Designing a Minibinder for Alkylmercury Lyase

The target is alkylmercury lyase from Mycobacteriales, possibly a single domain of the enzyme.

Target sequence: MSTDSIPADVFATIAPADRDRALLRAALRLLAHGAPVTVTELAAAAGVDAGDLEETPIGADIEYDEQGRVLGWGLTLNPTPHRFTVAGHQLYTWCAPDTLVFPAVIGASAHVESECPVTVSAVRLTVDPVTGVTDLQPAAAMVG

Starting binder: MNYYLFVERMGDQYLAVVFDSETKNIVDMRLVKKEELEKVKKEYGIENKPIIELTGESMAEVYIIFR

Predicted structure:
Amino acid sequence: MSTDSIPADVFATIAPADRDRALLRAALRLLAHGAPVTVTELAAAAGVDAGDLEETPIGADIEYDEQGRVLGWGLTLNPTPHRFTVAGHQLYTWCAPDTLVFPAVIGASAHVESECPVTVSAVRLTVDPVTGVTDLQPAAAMVG
Amino acid sequence: MNYYLFVERMGDQYLAVVFDSETKNIVDMRLVKKEELEKVKKEYGIENKPIIELTGESMAEVYIIFR
């Protein structure tokens, strides 16, 4: 029995944007391997044609290397203040809330070293897709 | 405005997301302790609405689409 009870008006609003969701999910899972991702790999994993990727509006935000491989899309190989270590690979996220969300999509625990958005003080935590947030340091830190 | 509070349980804490279904935007996103959830509802005037608990996968879908 599902514990997710969504009011009908909310459900109609959040019904999936199938292709964009599939692309972002595939990108996160592939980037979590710690290396640039070819457009061919991403398109195959998402179940779309590579030509369709170039024509999507969300594709405009993709970070590429000089060879045209994907370096980042929310989860990134490019350094940011939000360090995100997953499966033995140190990556980064574009913003702090990404660090809380992405482990569930990737299916792996992540160690996070980020900054409080207000004080810019260091924040450290582990985010696990099953057990949630552990080892939050400092214990009263805000992540958001 | 038509605010809803989504939560995902993350051990001793909750990822709290306030979503406006009229504008289709996330207006707030915070990691909070359980006792702080009613404070979030008061901030947004939704004391009388249920808290909607999502799985991590469902919360990720909401976040990715509407961030």
């Amino acid at each position: 029995m599902s514990t997710d009870s969504i009011p009908a008006d909310v459900f109609a609003t959040i019904a999936p944007a199938d292709r964009d969701r599939a692309l972002l999910r595939a990108a996160l899972r592939l980037l979590a391997h710690g290396a640039p991702v070819t457009v061919t790999e991403l398109a195959a994993a998402a179940g779309v044609d590579a030509g369709d990727l170039e024509e999507t509006p969300i594709g405009a935000d993709i970070e590429y290397d000089e060879q045209g491989r994907v370096l980042g899309w929310g989860l990134t190989l490019n350094p940011t203040p939000h360090r995100f270590t997953v499966a033995g690979h140190q990556l980064y996220t574009w913003c702090a809330p990404d660090t809380l969300v992405f482990p569930a999509v990737i299916g792996a625990s992540a160690h996070v070293e980020s900054e409080c958005p207000v004080t810019v003080s260091a924040v450290r935590l582990t985010v696990d897709p099953v057990t949630g947030v552990t080892d939050l340091q400092p214990a009263a830190a805000m992540v958001g | 405005m038509n605010y809803y509070l989504f939560v995902e349980r993350m051990g001793d804490q909750y990822l709290a997301v306030v979503f406006d279904s009229e504008t289709k935007n996330i207006v707030d996103m915070r990691l909070v302790k359980k006792e702080e959830l009613e404070k979030v509802k008061k901030e947004y005037g939704i004391e009388n609405k249920p808290i909607i608990e999502l799985t991590g996968e469902s919360m990720a879908e909401v976040y990715i689409i509407f961030r």

All structures and binding effects described here are computed, not measured.

1. Problem: If I introduce F66Y into the starting binder, does predicted binding go down? Solution: No, it goes up. In the binder's second helix, F66 rests against target T13 and I14. Tyrosine gives up T13 but keeps I14 and hydrogen-bonds to its backbone, so the added hydroxyl probably helps anchor the ring. Binder L54, S58 and V62 also gain contact with target F11, while binder M10 and L15 lose contacts. This mutant becomes the baseline.

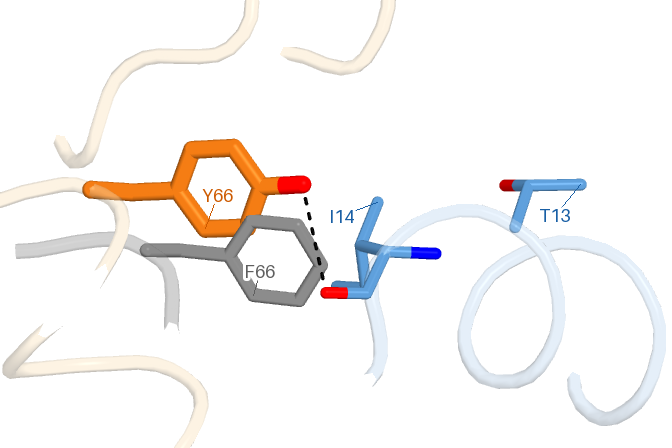
F66Y beside target T13 and I14, with the old side chain gray, the new one orange and target residues blue. Only one of the repeated predictions is pictured each time, with dashes for its possible hydrogen bonds; the text goes by what most predictions agree on, which may be fewer bonds.

2. Problem: Assuming the Q13Y mutant were built, would it be expected to beat the baseline? Solution: Most likely, yes. Q13, on the binder's second strand, only grazes target V133. Tyrosine lies against both V133 and L136, and its broad ring plausibly covers these nonpolar side chains better. Binder M10 also regains its backbone hydrogen bond to target V133, though binder E57 loses a salt bridge to target R29. The baseline is now F66Y/Q13Y.

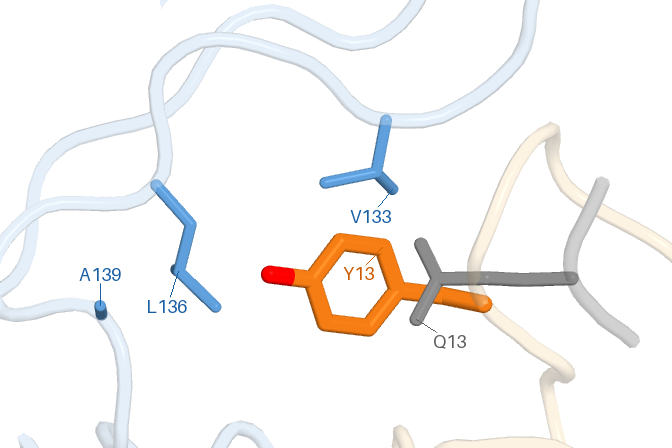
Q13Y with target V133, L136 and A139.

3. Problem: Should I expect Y63F to boost binding? Solution: No, expect a decline. Y63, in the binder's second helix, touches target P97, D98 and V101 and hydrogen-bonds to D98. Phenylalanine lacks the hydroxyl and keeps only the P97 contact. This suggests that the hydroxyl both pairs with the aspartate and helps seat the ring. The baseline keeps Y63.

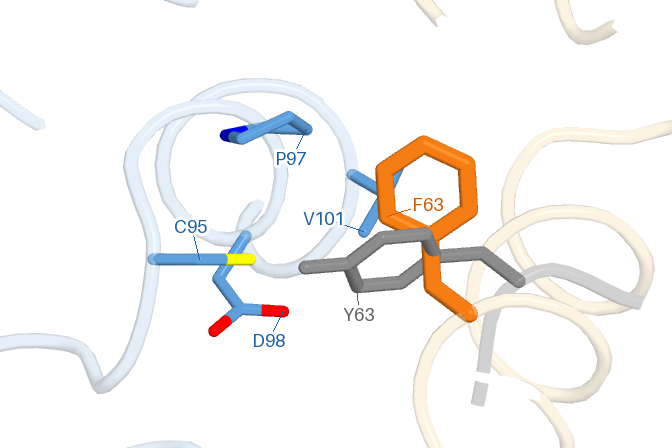
Y63F with target C95, P97, D98 and V101.

4. Problem: Does F6I improve predicted binding to the target? Solution: No, it is roughly neutral. F6, on the binder's first strand, leans on target I14, whereas the smaller isoleucine finds no lasting partner. Either that contact matters little or its loss is offset, since binder K24 now meets target T13 and binder E57 again pairs with target R29. The swap is not kept.

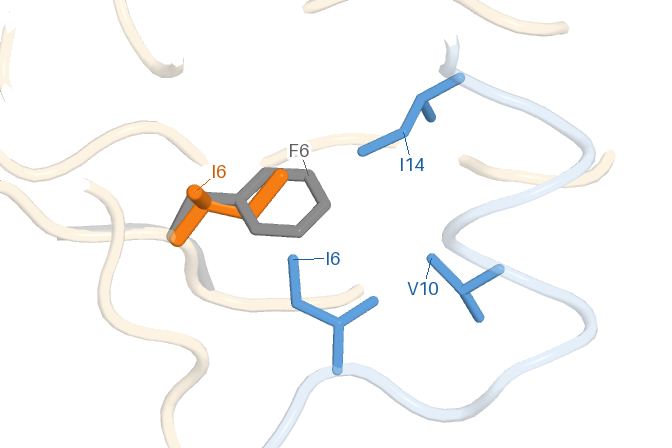
F6I with target I6, V10 and I14.

5. Problem: If I introduce P50L, does predicted binding go down? Solution: Yes, it drops sharply. P50 sits in a binder loop and has no consistent target contact in the baseline. The leucine mutant cannot be placed reliably on the target, so contacts offer no explanation. Proline restricts the backbone, and it may hold this loop in a useful shape. P50 stays.

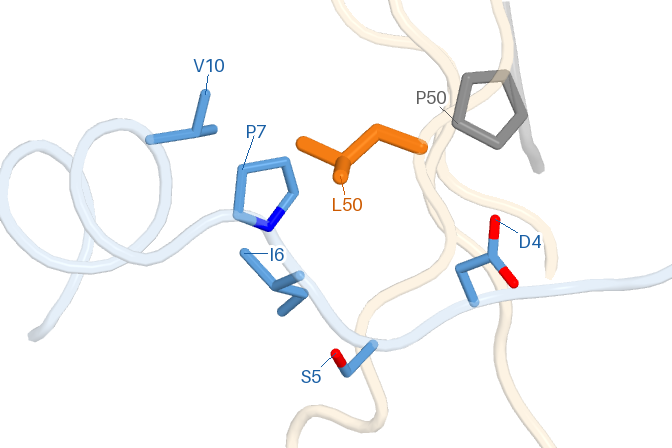
P50L overlaid on the baseline's pose, with target D4 through P7 and V10.

6. Problem: Assuming the Y63E mutant were built, would it be expected to beat the baseline? Solution: Probably not; it would fall far short. The modelling settles on no dependable arrangement for this complex. The swap removes the ring that covers target P97 and V101 and would put a negative charge near target D98, tyrosine's hydrogen-bond partner. Lost packing and charge repulsion are both plausible causes, and the mutant is set aside.

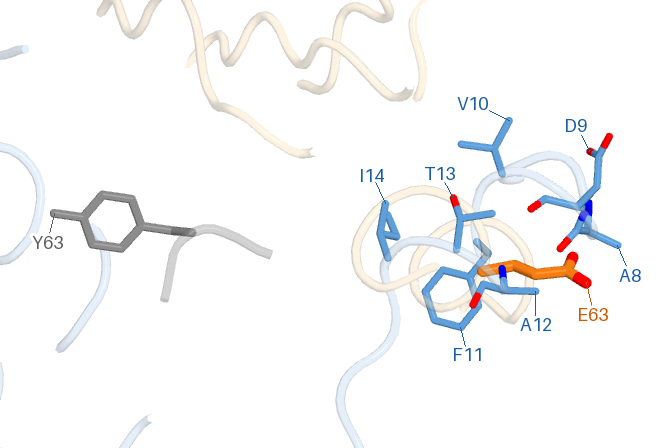
Y63E overlaid on the baseline's pose, with target A8 through I14.

7. Problem: Should I expect F19N to boost binding? Solution: No, expect a steep decline. F19, on the binder's second strand, presses against target I14. The small, polar asparagine holds no target contact, the binder shifts position, and binder I64 loses target W73. A large nonpolar side chain here seems to help keep the binder seated. The baseline is unchanged.

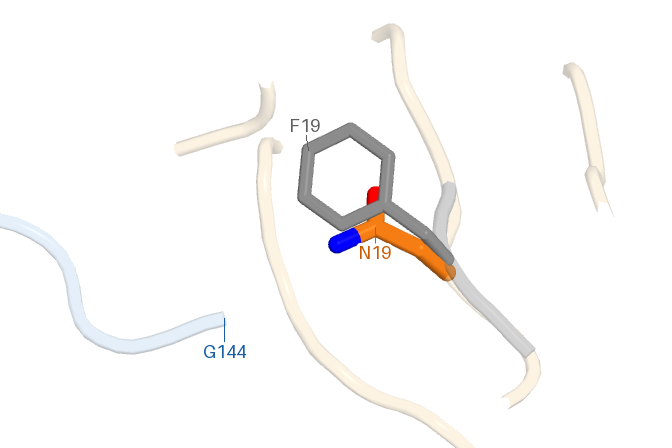
F19N with target G144, the old binder overlaid on the mutant's pose.

8. Problem: Does Y13D improve predicted binding to the target? Solution: No, it makes it worse. Binder Y13 covers target V133 and L136, but aspartate, short and charged, engages neither. Binder M10 also loses its contact with target G132 and its backbone hydrogen bond to V133. Together with the glutamine comparison, this suggests that the patch prefers a broad ring to a polar side chain. Y13 is retained.

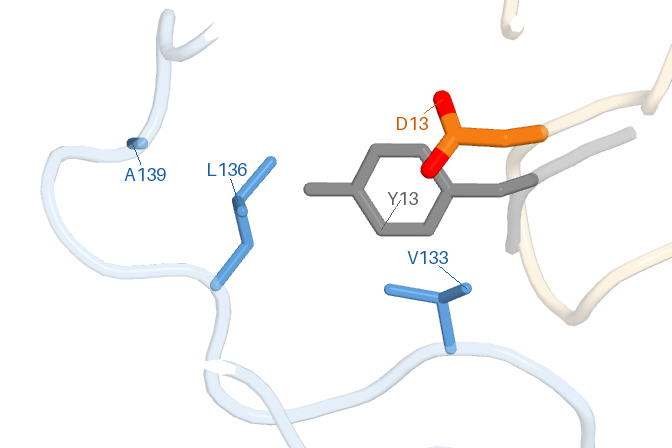
Y13D with target V133, L136 and A139.

9. Problem: If I introduce F19V, does predicted binding go down? Solution: Yes, it drops. Valine is nonpolar, yet it fails to keep binder F19's contact with target I14. Binder V62 also loses I14, binder Y66 loses its hydrogen bond to that residue, and binder I64 leaves target F102. The decline is milder than with asparagine, so nonpolar character may help, but phenylalanine's reach appears to matter too. F19 stays.

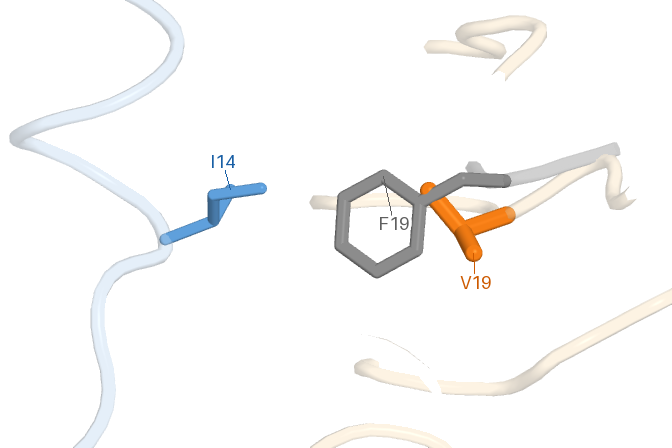
F19V with target I14.

10. Problem: Assuming the I64M mutant were built, would it be expected to beat the baseline? Solution: Probably not; they would be about even. I64, in the binder's second helix, nestles among target L24, W73 and F102. Methionine keeps L24 and F102 and trades W73 for L28. This hydrophobic site apparently accepts either shape, and the baseline keeps isoleucine.

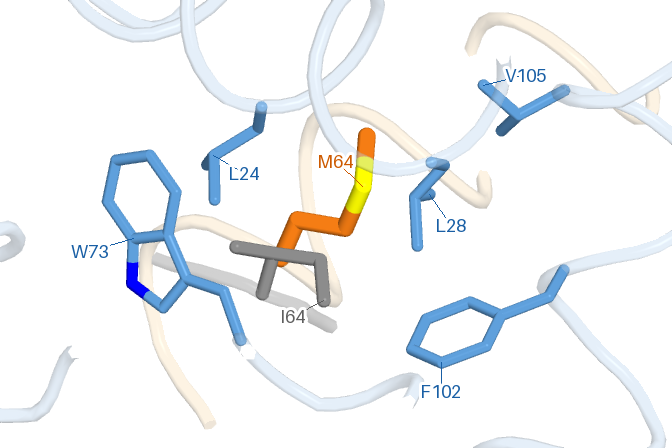
I64M with target L24, L28, W73, F102 and V105.

11. Problem: Should I expect Y63N to boost binding? Solution: No, expect a large decline. Asparagine at binder position 63 still touches target V101 but loses P97 and D98, hydrogen bond included. Neighbouring binder I64 also loses target W73. Since phenylalanine, glutamate and asparagine all fall short, the site probably needs the ring and hydroxyl together. The swap is dropped.

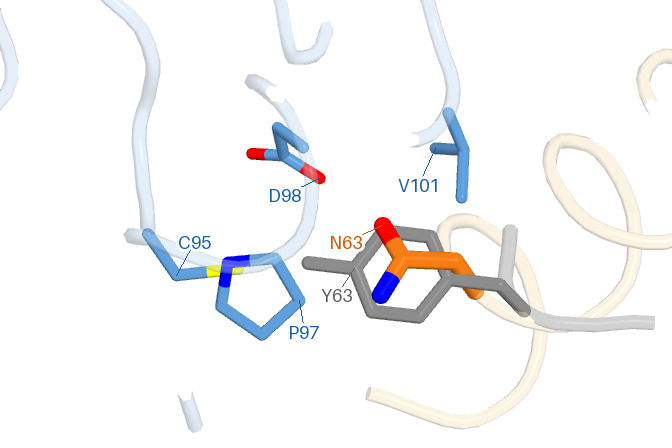
Y63N with target C95, P97, D98 and V101.

12. Problem: Does G11A improve predicted binding to the target? Solution: No, it makes it worse. G11, in the loop between the binder's first two strands, brushes target T131 and G132. Alanine adds only a faint touch on V133, while binder I64 loses target W73. The local contacts do not explain the decline, though the turn may need a backbone shape that glycine adopts more easily. G11 remains.

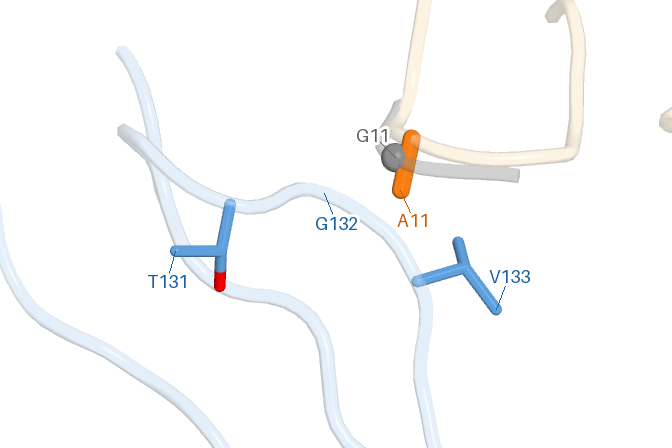
G11A with target T131, G132 and V133.

13. Problem: If I introduce G56D, does predicted binding go down? Solution: Yes, it drops. G56, in the binder's second helix, just skims target A104, and aspartate finds no stable partner. Contacts are reshuffled elsewhere: binder E61 gains a salt bridge to target R25 but leaves P16, and binder I64 leaves target W73. A larger, charged residue may disturb how this helix sits. The baseline keeps glycine.

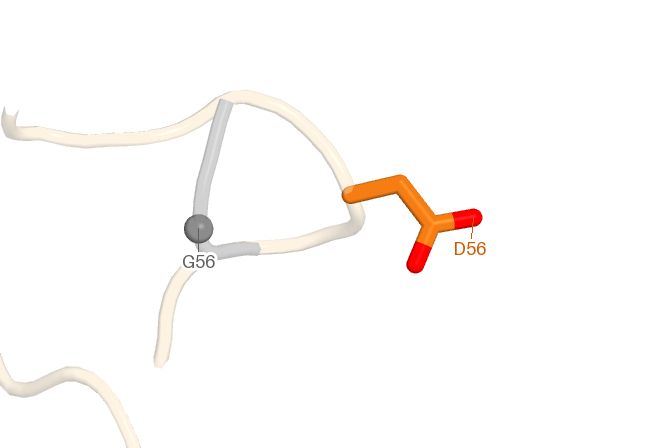
G56D, with the old binder overlaid on the mutant's pose and no target residue near enough to draw.

14. Problem: Assuming the E53L mutant were built, would it be expected to beat the baseline? Solution: Probably not; it would fall well short. Neither glutamate nor leucine at this position on the binder's fourth strand stays in touch with the target, yet the mutant docks differently. Direct contacts cannot account for this, though an extra greasy side chain might encourage another arrangement. E53 is kept.

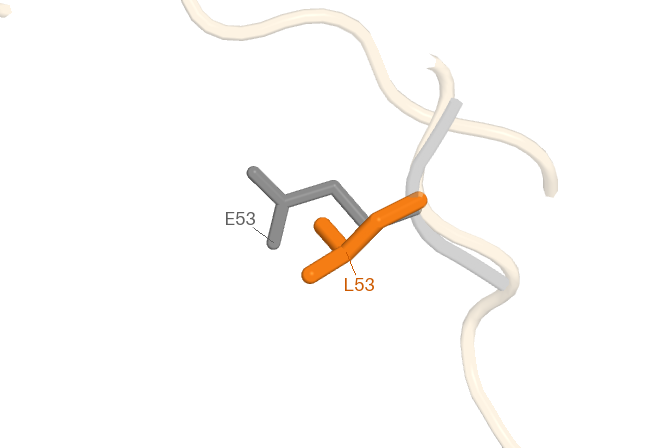
E53L, with the old binder overlaid on the mutant's pose and no target residue in drawing range.

15. Problem: Should I expect E38Q to boost binding? Solution: No, expect essentially no change. E38 lies in the binder's first helix, and neither it nor glutamine makes a persistent target contact. Removing the charge while keeping a similar size and a polar tip seems to matter little here. The baseline stands.

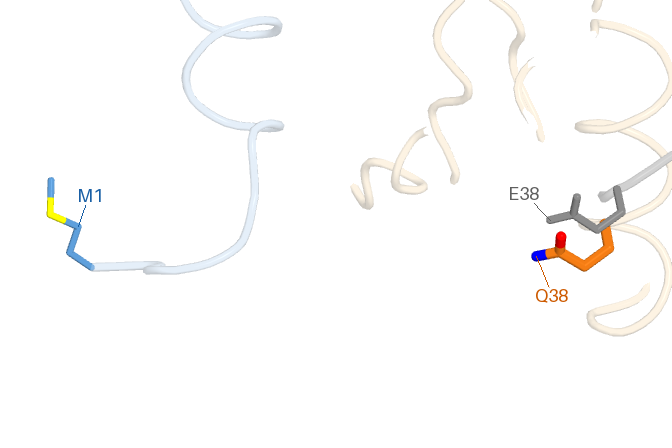
E38Q with target M1.

16. Problem: Does I65F improve predicted binding to the target? Solution: Yes. I65, in the binder's second helix, contacts target P16. Phenylalanine keeps P16 and also reaches target D20 and I58. The larger ring probably fills space that isoleucine leaves open, outweighing the lost contact between binder V62 and target I14. The swap is carried forward.

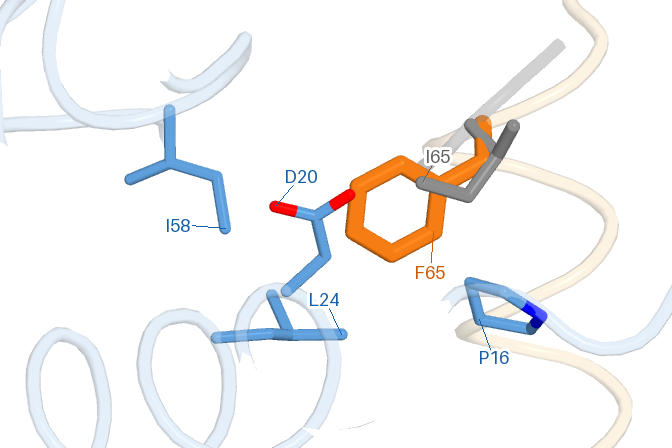
I65F with target P16, D20, L24 and I58.

The best design overall is F66Y/Q13Y/I65F. It is predicted to bind far better than the starting binder, and its interface is modelled with confidence.

Final binder: MNYYLFVERMGDYYLAVVFDSETKNIVDMRLVKKEELEKVKKEYGIENKPIIELTGESMAEVYIFYR

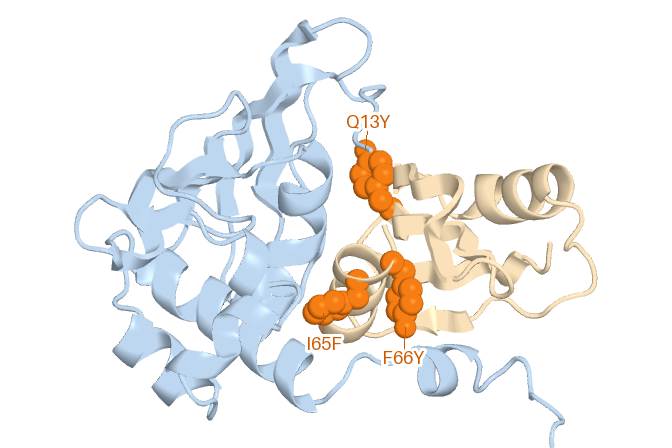
The whole final complex, with the target pale blue, the binder pale orange and the side chains of Y13, F65 and Y66 as orange spheres.

Against this target, the predictions favor a second helix rich in large side chains. Binder position 63 does best with tyrosine, which covers target P97 and V101 and hydrogen-bonds to D98. Position 64 accepts isoleucine or methionine against target L24 and F102. Position 65 prefers phenylalanine to isoleucine near target P16, D20 and I58, and position 66 prefers tyrosine, whose hydroxyl can reach the backbone of target I14. Salt bridges from binder E57, E61 and R67 to target R25, R21 and D98, respectively, accompany this packing, although none is tested directly.

On the binder's strands, the predictions favor aromatic rings at position 13, over target V133 and L136, and at position 19, against target I14. They argue against smaller or charged replacements at 13, 19 and 63, while F6I and E38Q are tolerated. They also favor keeping binder G11, P50, E53 and G56, where the swaps tried all lower predicted binding even though these residues have little or no target contact in the baseline they are tested on.